# Substitutions in a nanobody designed against acyl carrier protein

The target was acyl carrier protein from Streptomyces arenae.

Target sequence: MSLDALKTILVDSFQIPADQITAEAVPADIGLDSLAFVELSLILEKDLDIKISDDELTDAPTLRDIAALMNERSTMA

Starting nanobody, numbered sequentially along the chain: QVQLQESGGGLVQAGGSLRLSCAASGNIDNIFLTGWYRQAPGKERELVAGITSRGRTLYADSVKGRFTISRDNAKNTVYLQMNSLKPEDTAVYYCAVTLFRRGGYRLVPDYWGQGTQVTVSS

Predicted starting complex, target first:
């Protein structure tokens, strides 16, 4: 579920082609730079109430690791 | 509707300081992010600094350590303190707000101010 939400964000807000968005993808390789991590951090807070810093996103090796952070920080019932 | 009024722009020599102000009025209860954006001639608008409703601040790499964003909730006013200004900071600076629950996963601002010119001479 978190990887699906992440994919939607990357397609809709960052215009990254859906076929480049895999669990194994390295964020820098698909075009996410330091500003993009700031923006992603804000979208996660605004729309999902998930608090992950841009520094934590920068340090994540793959999209799977970002999705894992999203799962960890989610207030799932 | 949210209305935004910028002030504080002007001409300053390199190394100088300016403080921009953005006063918000209207239906301000649902603001998630207040941001300062800038647009240099021939370039796209870019986020420079922002402050969330919970007080989280963020900055573009090009201004970290030089610019400080703050908020006075009693006046509904957000400030951008710009220190150590460089000629490359020359741009029109816009205040903008992003509301909660406005469409999908987007940070596109919902309301913009008119902009204020900042010119940094060498």
């Amino acid at each position: 579920m978190s990887l699906d939400a992440l994919k939607t964000i990357l397609v809709d807000s960052f215009q990254i082609p859906a076929d480049q968005i895999t669990a194994e993808a390295v964020p820098a390789d698909i075009g996410l730079d330091s500003l993009a991590f700031v923006e992603l951090s804000l979208i996660l807070e605004k729309d999902l109430d998930i608090k992950i810093s841009d520094d934590e996103l920068t340090d994540a090796p793959t999209l799977r690791d970002i999705a894992a952070l999203m799962n960890e920080r989610s207030t799932m019932a | 509707q949210v209305q935004l009024q910028e002030s504080g722009g002007g001409l300053v020599q390199a190394g100088g300081s300016l403080r921009l102000s953005c006063a918000a009025s209207g239906n301000i209860d649902n603001i998630f992010l207040t941001g300062w954006y800038r647009q240099a001639p021939g370039k796209e608008r870019e986020l420079v600094a922002g402050i969330t409703s919970r007080g989280r601040t963020l900055y573009a790499d090009s201004v970290k350590g030089r610019f400080t964003i703050s908020r006075d909730n009693a006046k509904n006013t957000v400030y951008l303190q710009m220190n150590s200004l460089k000629p490359e900071d020359t741009a029109v600076y816009y205040c903008a707000v992003t509301l909660f629950r406005r469409g999908g996963y987007r940070l596109v601002p919902d309301y913009w101010g008119q902009g204020t010119q900042v010119t940094v001479s060498s």

Every structure and outcome described here is a computed prediction, and none was measured in a laboratory.

## Trial 1: R56I

Binder R56, in CDR2, formed a hydrogen bond to target S41 and salt bridges with target E45 and D54. Replacing it with isoleucine made predicted affinity fall sharply, and the starting design remained the baseline. The variant could not be placed reliably on the target. A short hydrocarbon side chain can neither donate hydrogen bonds nor pair with carboxylates, which probably explains the loss.

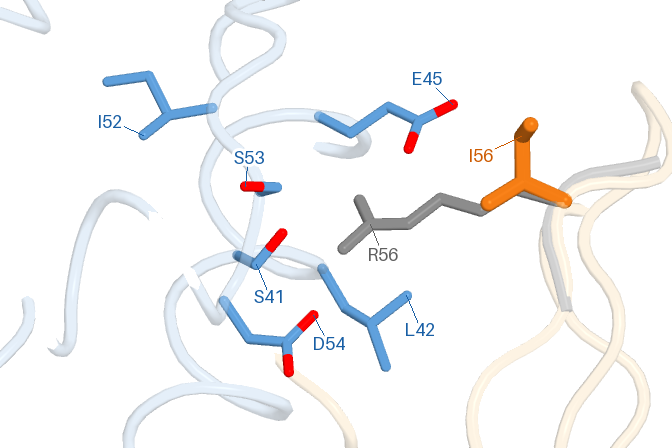
R56I overlaid on the baseline pose near target S41, E45 and D54, with the old side chain gray, the new one orange and target residues blue. Here and below, any dashes link polar atoms that lie close in one sampled model; the text goes by what most predictions agree on, which may be fewer bonds.

## Trial 2: F32N/G104L

In the binder's CDR1, F32 lay against target L42, E45 and K46, while G104 in CDR3 only grazed target D47. The double substitution ranked far worse and was discarded. No dependable binding mode emerged. Exchanging a broad aromatic face for a small amide is a plausible cause, although the added bulk at binder position 104 may have contributed.

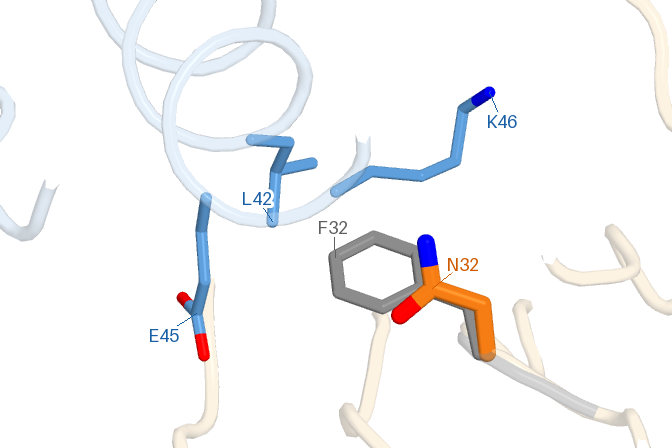
F32N superimposed on the baseline pose, with target L42, E45 and K46.

## Trial 3: R102W

R102, in the binder's CDR3, made only a glancing contact with target K46. With tryptophan in its place, the design underperformed in silico and was set aside. Its placement on the target was uncertain, and so marginal an original contact offers little explanation.

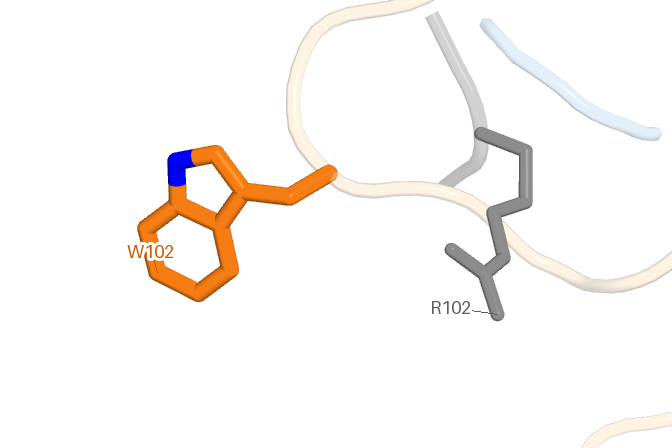
R102W overlaid on the baseline pose, with no target residue near enough to appear.

## Trial 4: F32W

This substitution enlarged the ring of binder F32, which rested on target L42, E45 and K46. It was predicted to impair binding, so phenylalanine stayed. The model found no convincing pose. Tryptophan preserves aromatic character, suggesting that the site also cared about the size and shape of the ring.

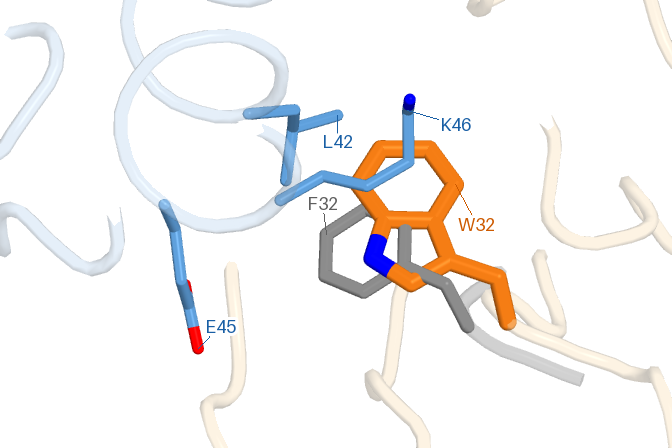
F32W beside target L42, E45 and K46.

## Trial 5: L58V

Binder L58, in CDR2, sat against the nonpolar side chains of target V38 and L42. Shortening it to valine raised predicted affinity, and L58V became the baseline.

Valine kept both contacts. Elsewhere, binder L33 came to rest on target L42, and binder K64 took over from R56 as the salt-bridge partner of target D54. Binder L107 lost its packing against target K46. The smaller side chain may have let the surfaces settle into a better fit while still covering the hydrophobic patch.

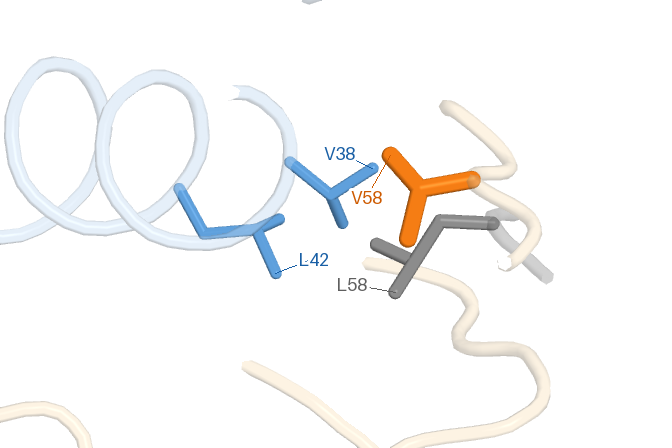
L58V with target V38 and L42.

## Trial 6: T52W

Binder T52, in CDR2, lightly brushed target L42 and E45. The tryptophan variant underperformed the baseline in silico by a wide margin and was dropped. It had no well-defined position on the target. The space beside threonine was probably too small for an indole ring, so a light contact need not mean room to grow.

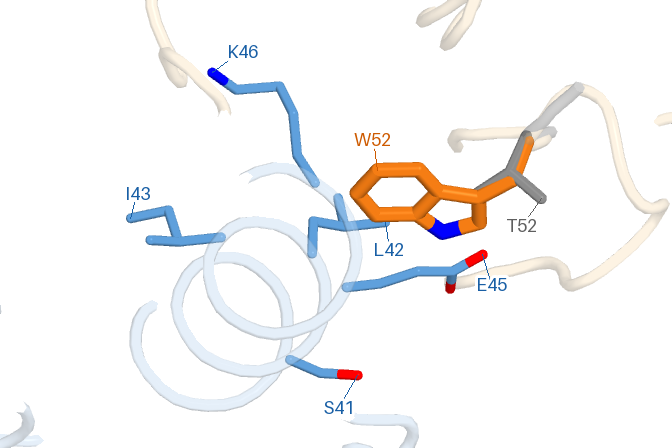
T52W laid onto the baseline pose, with target S41, L42, I43, E45 and K46.

## Trial 7: L99R/G104F

Both substitutions lay in the binder's CDR3, where L99 grazed target K46 and G104 grazed target D47. Predicted affinity was essentially unchanged, and the baseline stood.

Binder R99 remained only just in contact with target K46, while binder F104 hydrogen-bonded to that lysine through the backbone. Binder L107 regained its packing on target K46 as binder T98 lost its own, and binder D61 approached the similarly charged target D54. The gains and losses may have cancelled, with neither new side chain finding much to grip.

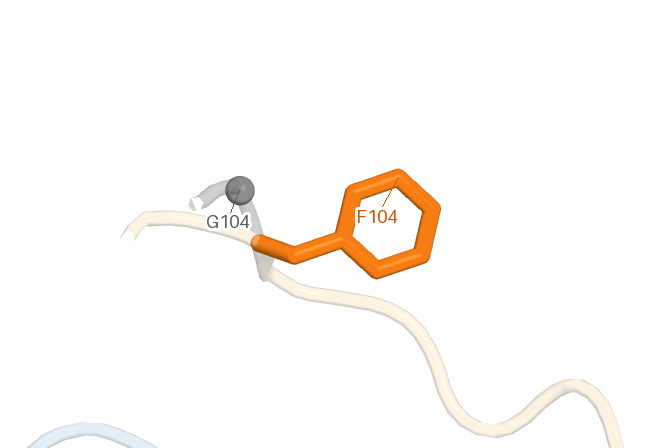
G104F, with no target residue within drawing range.

## Trial 8: T52I/G104S

Binder T52, at the edge of target L42 and E45, became isoleucine, and binder G104, at the edge of target D47, became serine. The pair ranked about level with the baseline and was not adopted. Binder I52 packed against target E45, and binder S104 made faint contacts with target K46 and D47. Position 52 apparently had room for a modestly larger branched residue, though the pair brought no net benefit.

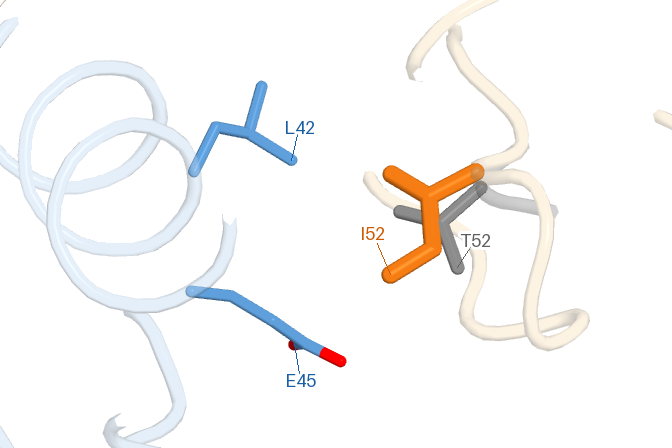
T52I next to target L42 and E45.

## Trial 9: T98D/L107F

In the binder's CDR3, T98 leaned on target K46, and L107 lay against target E39, L42 and I43. Changing them to aspartate and phenylalanine was predicted to impair binding, and neither substitution was kept.

Binder D98 formed a salt bridge with target K46. Binder F107 reached target S13 and F14 and retained E39 and I43, but left L42. The backbone hydrogen bond to target K46 passed from binder R106 to L99, and binder D61 drew near target D54, another acid. The larger ring may have displaced the loop, or the aspartate may have been costly to desolvate. Either way, a new salt bridge did not ensure a better design.

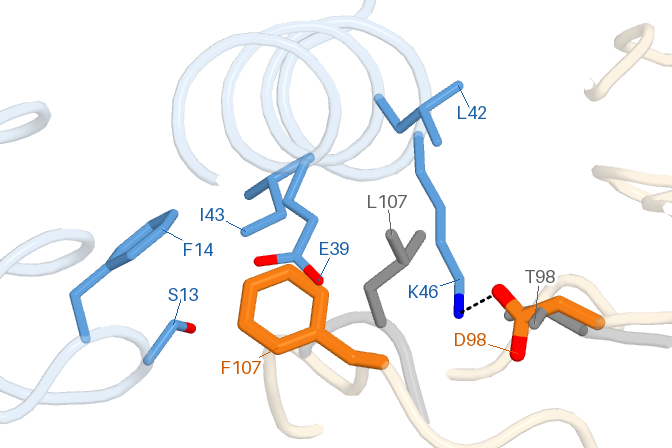
T98D/L107F among target S13, F14, E39, L42, I43 and K46.

## Trial 10: R54Q/L107V

Binder R54, in CDR2, formed a salt bridge with target D49 but also pressed against the positively charged target K51. Binder L107 covered target E39, L42 and I43. With glutamine and valine at these positions, the design outperformed the baseline in silico, and both substitutions were carried forward with L58V.

Binder Q54 gave up the salt bridge, but hydrogen-bonded to target K51 while still packing on it. Binder V107 kept target L42 and I43 and exchanged E39 for K46, which binder T98 no longer packed against. Relief of charge repulsion and a neater hydrophobic fit are both plausible reasons, and the trial could not separate them.

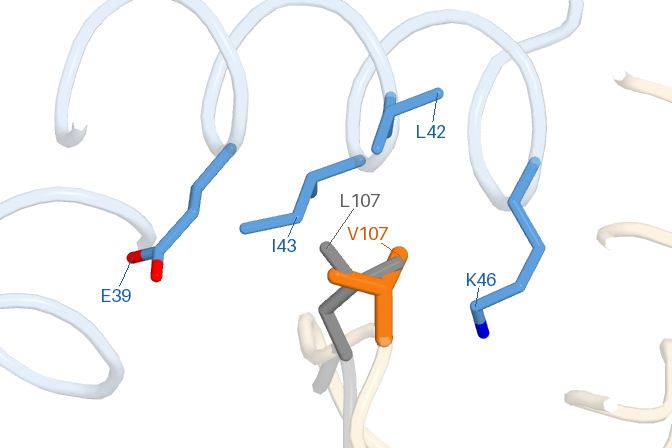
L107V with target E39, L42, I43 and K46.

## Trial 11: F32L

Leucine replaced binder F32, whose ring still spanned target L42, E45 and K46. Predicted affinity fell steeply, and the baseline was retained. The complex could not be modelled with confidence. Hydrophobicity alone seemed insufficient here, perhaps because a branched chain cannot reproduce the flat face of a phenyl ring.

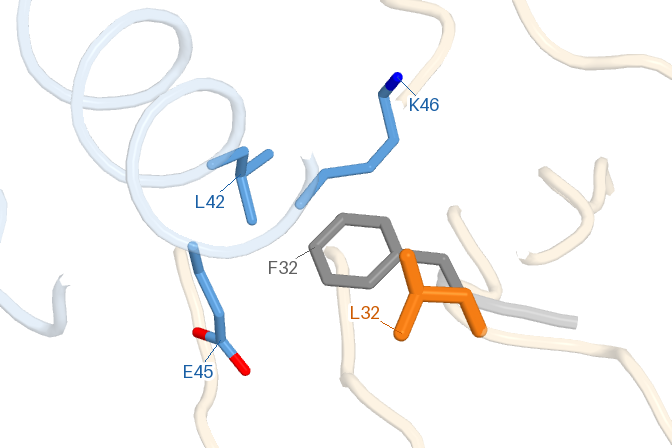
F32L overlaid on the baseline pose beside target L42, E45 and K46.

## Trial 12: Y105K

Binder Y105, in CDR3, nestled against target T8, I9, I43 and D47 and made a backbone hydrogen bond with target S13. The lysine variant ranked worse and was not pursued.

Binder K105 merely skimmed target S13 and I43 and formed no salt bridge with the nearby acids. Binder R106 lost its backbone hydrogen bond to target K46, although binder Q54 gained a hydrogen bond to target D49. A slender, charged chain was probably a poor replacement for a ring covering two isoleucines.

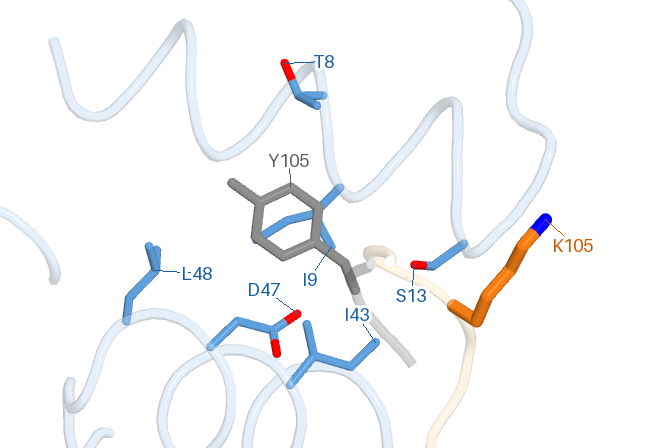
Y105K with target T8, I9, S13, I43, D47 and L48.

## Trial 13: V58D/R106D

Aspartate replaced both binder V58, which contacted target V38 and L42, and binder R106, which made a backbone hydrogen bond with target K46. Together they were predicted to impair binding severely and were discarded. No credible pose was obtained. One carboxylate would have faced a hydrophobic patch, and both added negative charge opposite an acidic protein, so either could have been responsible.

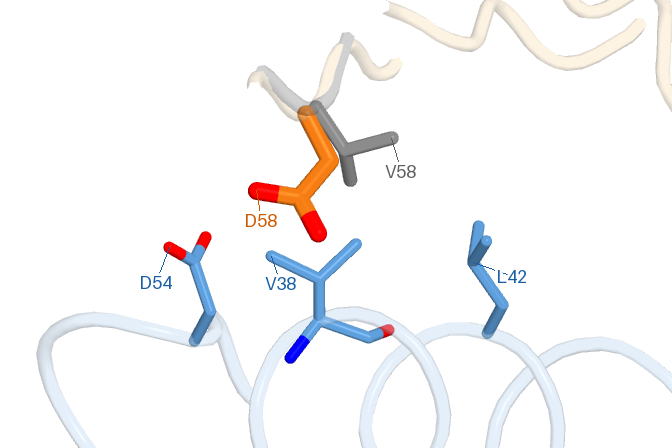
V58D superimposed on the baseline pose, with target V38, L42 and D54.

## Trial 14: V58T

This substitution exchanged one methyl group of binder V58, the neighbor of target V38 and L42, for a hydroxyl. The design ranked far worse, and valine stayed. Threonine touched the same two target residues, so the contacts alone did not account for the drop. A likely reason is that the hydroxyl lost water against a nonpolar surface without gaining a hydrogen-bond partner.

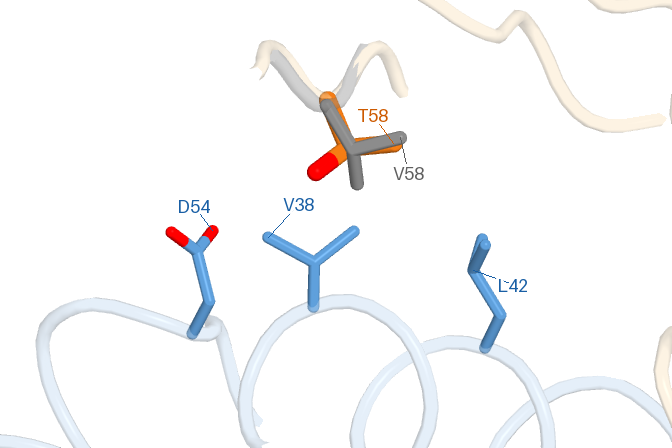
V58T near target V38, L42 and D54.

## Trial 15: L33K

Binder L33, in CDR1, had packed on target L42 since the adoption of L58V. Introducing lysine caused a large fall in predicted affinity, and the substitution was dropped. The variant's placement was unreliable. Burying a charge against leucine would be expensive, and the change may also have disturbed the binder's own packing.

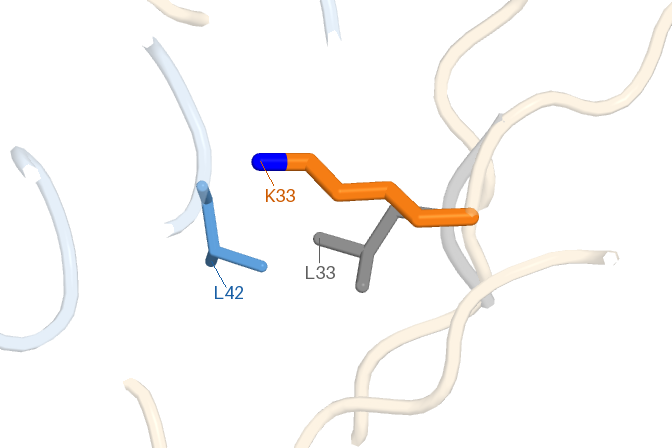
L33K laid onto the baseline pose beside target L42.

## Trial 16: R56N

In this baseline, binder R56 hydrogen-bonded to both the side chain and backbone of target S41 and formed a salt bridge with target E45. Asparagine in its place underperformed heavily in silico, leaving the baseline unchanged. The model gave no trustworthy arrangement for the complex. Asparagine can donate hydrogen bonds, but like isoleucine it is short and neutral, suggesting that the site needed arginine's reach, its charge or both.

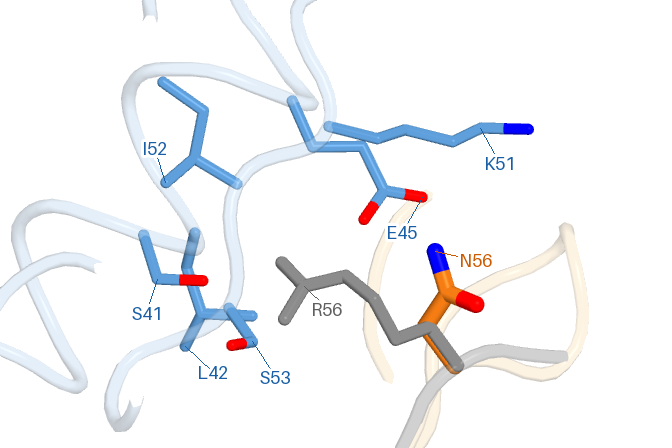
R56N overlaid on the baseline pose, with target S41, L42, E45 and K51 among the residues drawn.

## Trial 17: F32W

Tryptophan again replaced binder F32 over target L42, E45 and K46, this time in the R54Q/L58V/L107V background. It ranked far worse and was not retained. As before, the pose was uncertain. The intervening substitutions had apparently done nothing to accommodate the larger ring.

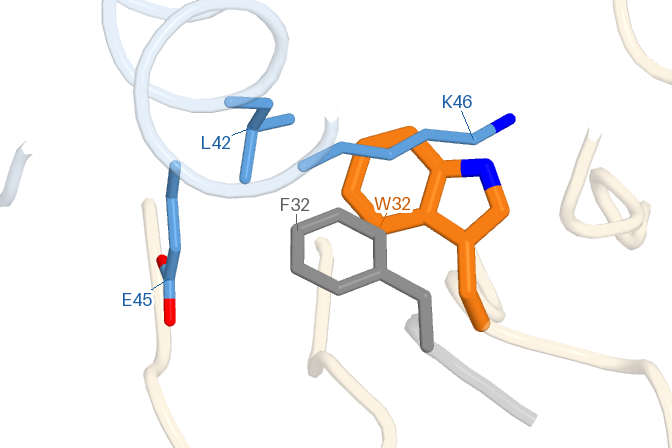
F32W in the R54Q/L58V/L107V background, with target L42, E45 and K46.

## Trial 18: F32M

Methionine offered a flexible, nonpolar alternative to binder F32 at its contact with target L42, E45 and K46. The substitution was predicted to impair binding greatly, so the baseline held. No reliable complex resulted. Taken with asparagine, leucine and tryptophan, this pointed to a site that suited the particular dimensions of phenylalanine.

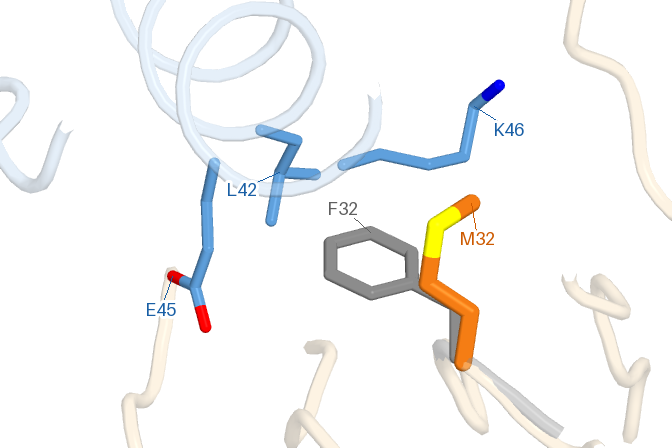
F32M superimposed on the baseline pose near target L42, E45 and K46.

## Trial 19: R101E

Binder R101, in CDR3, had no persistent contact with the target. When its charge was reversed with glutamate, predicted affinity rose, and the variant became the baseline.

Binder E101 made no lasting target contact either, but binder Q54 gained a hydrogen bond to target D49. The contacts explain little, and simple charge attraction is an unlikely reason, given the acidic target. An indirect effect on the arginine-rich CDR3 loop is possible.

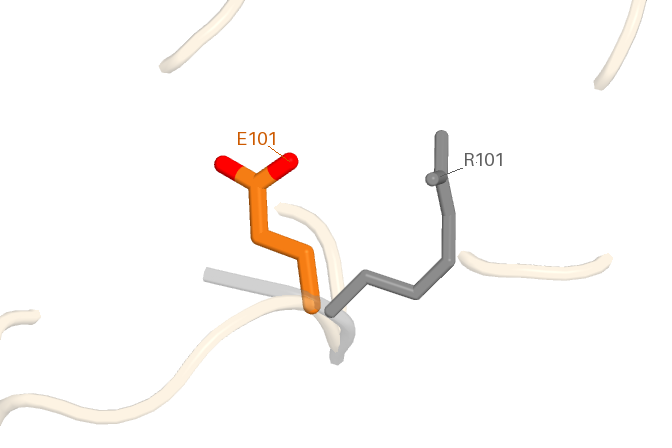
R101E, with no target residue close enough to be shown.

## The resulting design

The best design overall carried R54Q/L58V/R101E/L107V. It ranked far better than the starting nanobody, and its interface was predicted with moderate confidence.

Final sequence: QVQLQESGGGLVQAGGSLRLSCAASGNIDNIFLTGWYRQAPGKERELVAGITSQGRTVYADSVKGRFTISRDNAKNTVYLQMNSLKPEDTAVYYCAVTLFERGGYRVVPDYWGQGTQVTVSS

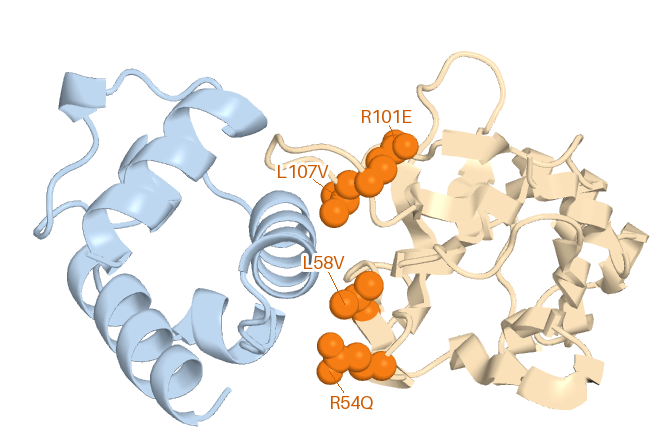
The whole final complex, with the target pale blue, the binder pale orange and the side chains that differ from the start shown as orange spheres.

## What the predictions favored against this target

The predictions favored close nonpolar coverage of the target helix bearing V38, L42 and I43. Binder F32, L33, V58 and V107 all converged on target L42. Position 32 preferred phenylalanine to every alternative tried, position 33 preferred leucine to lysine, and position 58 did best with a compact, wholly nonpolar valine. Valine also suited position 107, though it was tested only alongside R54Q. Nearby, the aromatic binder Y105 covered target T8, I9, I43 and D47.

Around this core, the models favored polar groups matched to their immediate neighbors. Binder R56 supplied a long, positive side chain for target S41 and E45, and the small binder T52 also hydrogen-bonded to target E45. Neutral binder Q54 bonded to both target D49 and K51. From the binder's framework, K64 paired with target D54 and D55, and D61 bonded to target S34. In the binder's CDR3, F100 packed on target K46 and R106 held it through a backbone hydrogen bond, while position 101 preferred glutamate to arginine for no clear reason.

The changes to avoid, according to the predictions, were polar or charged groups on the hydrophobic patch, tryptophan at binder positions 32, 52 or 102, and the loss of binder R56 or Y105. Local fit was a better guide than added bulk or the target's overall charge.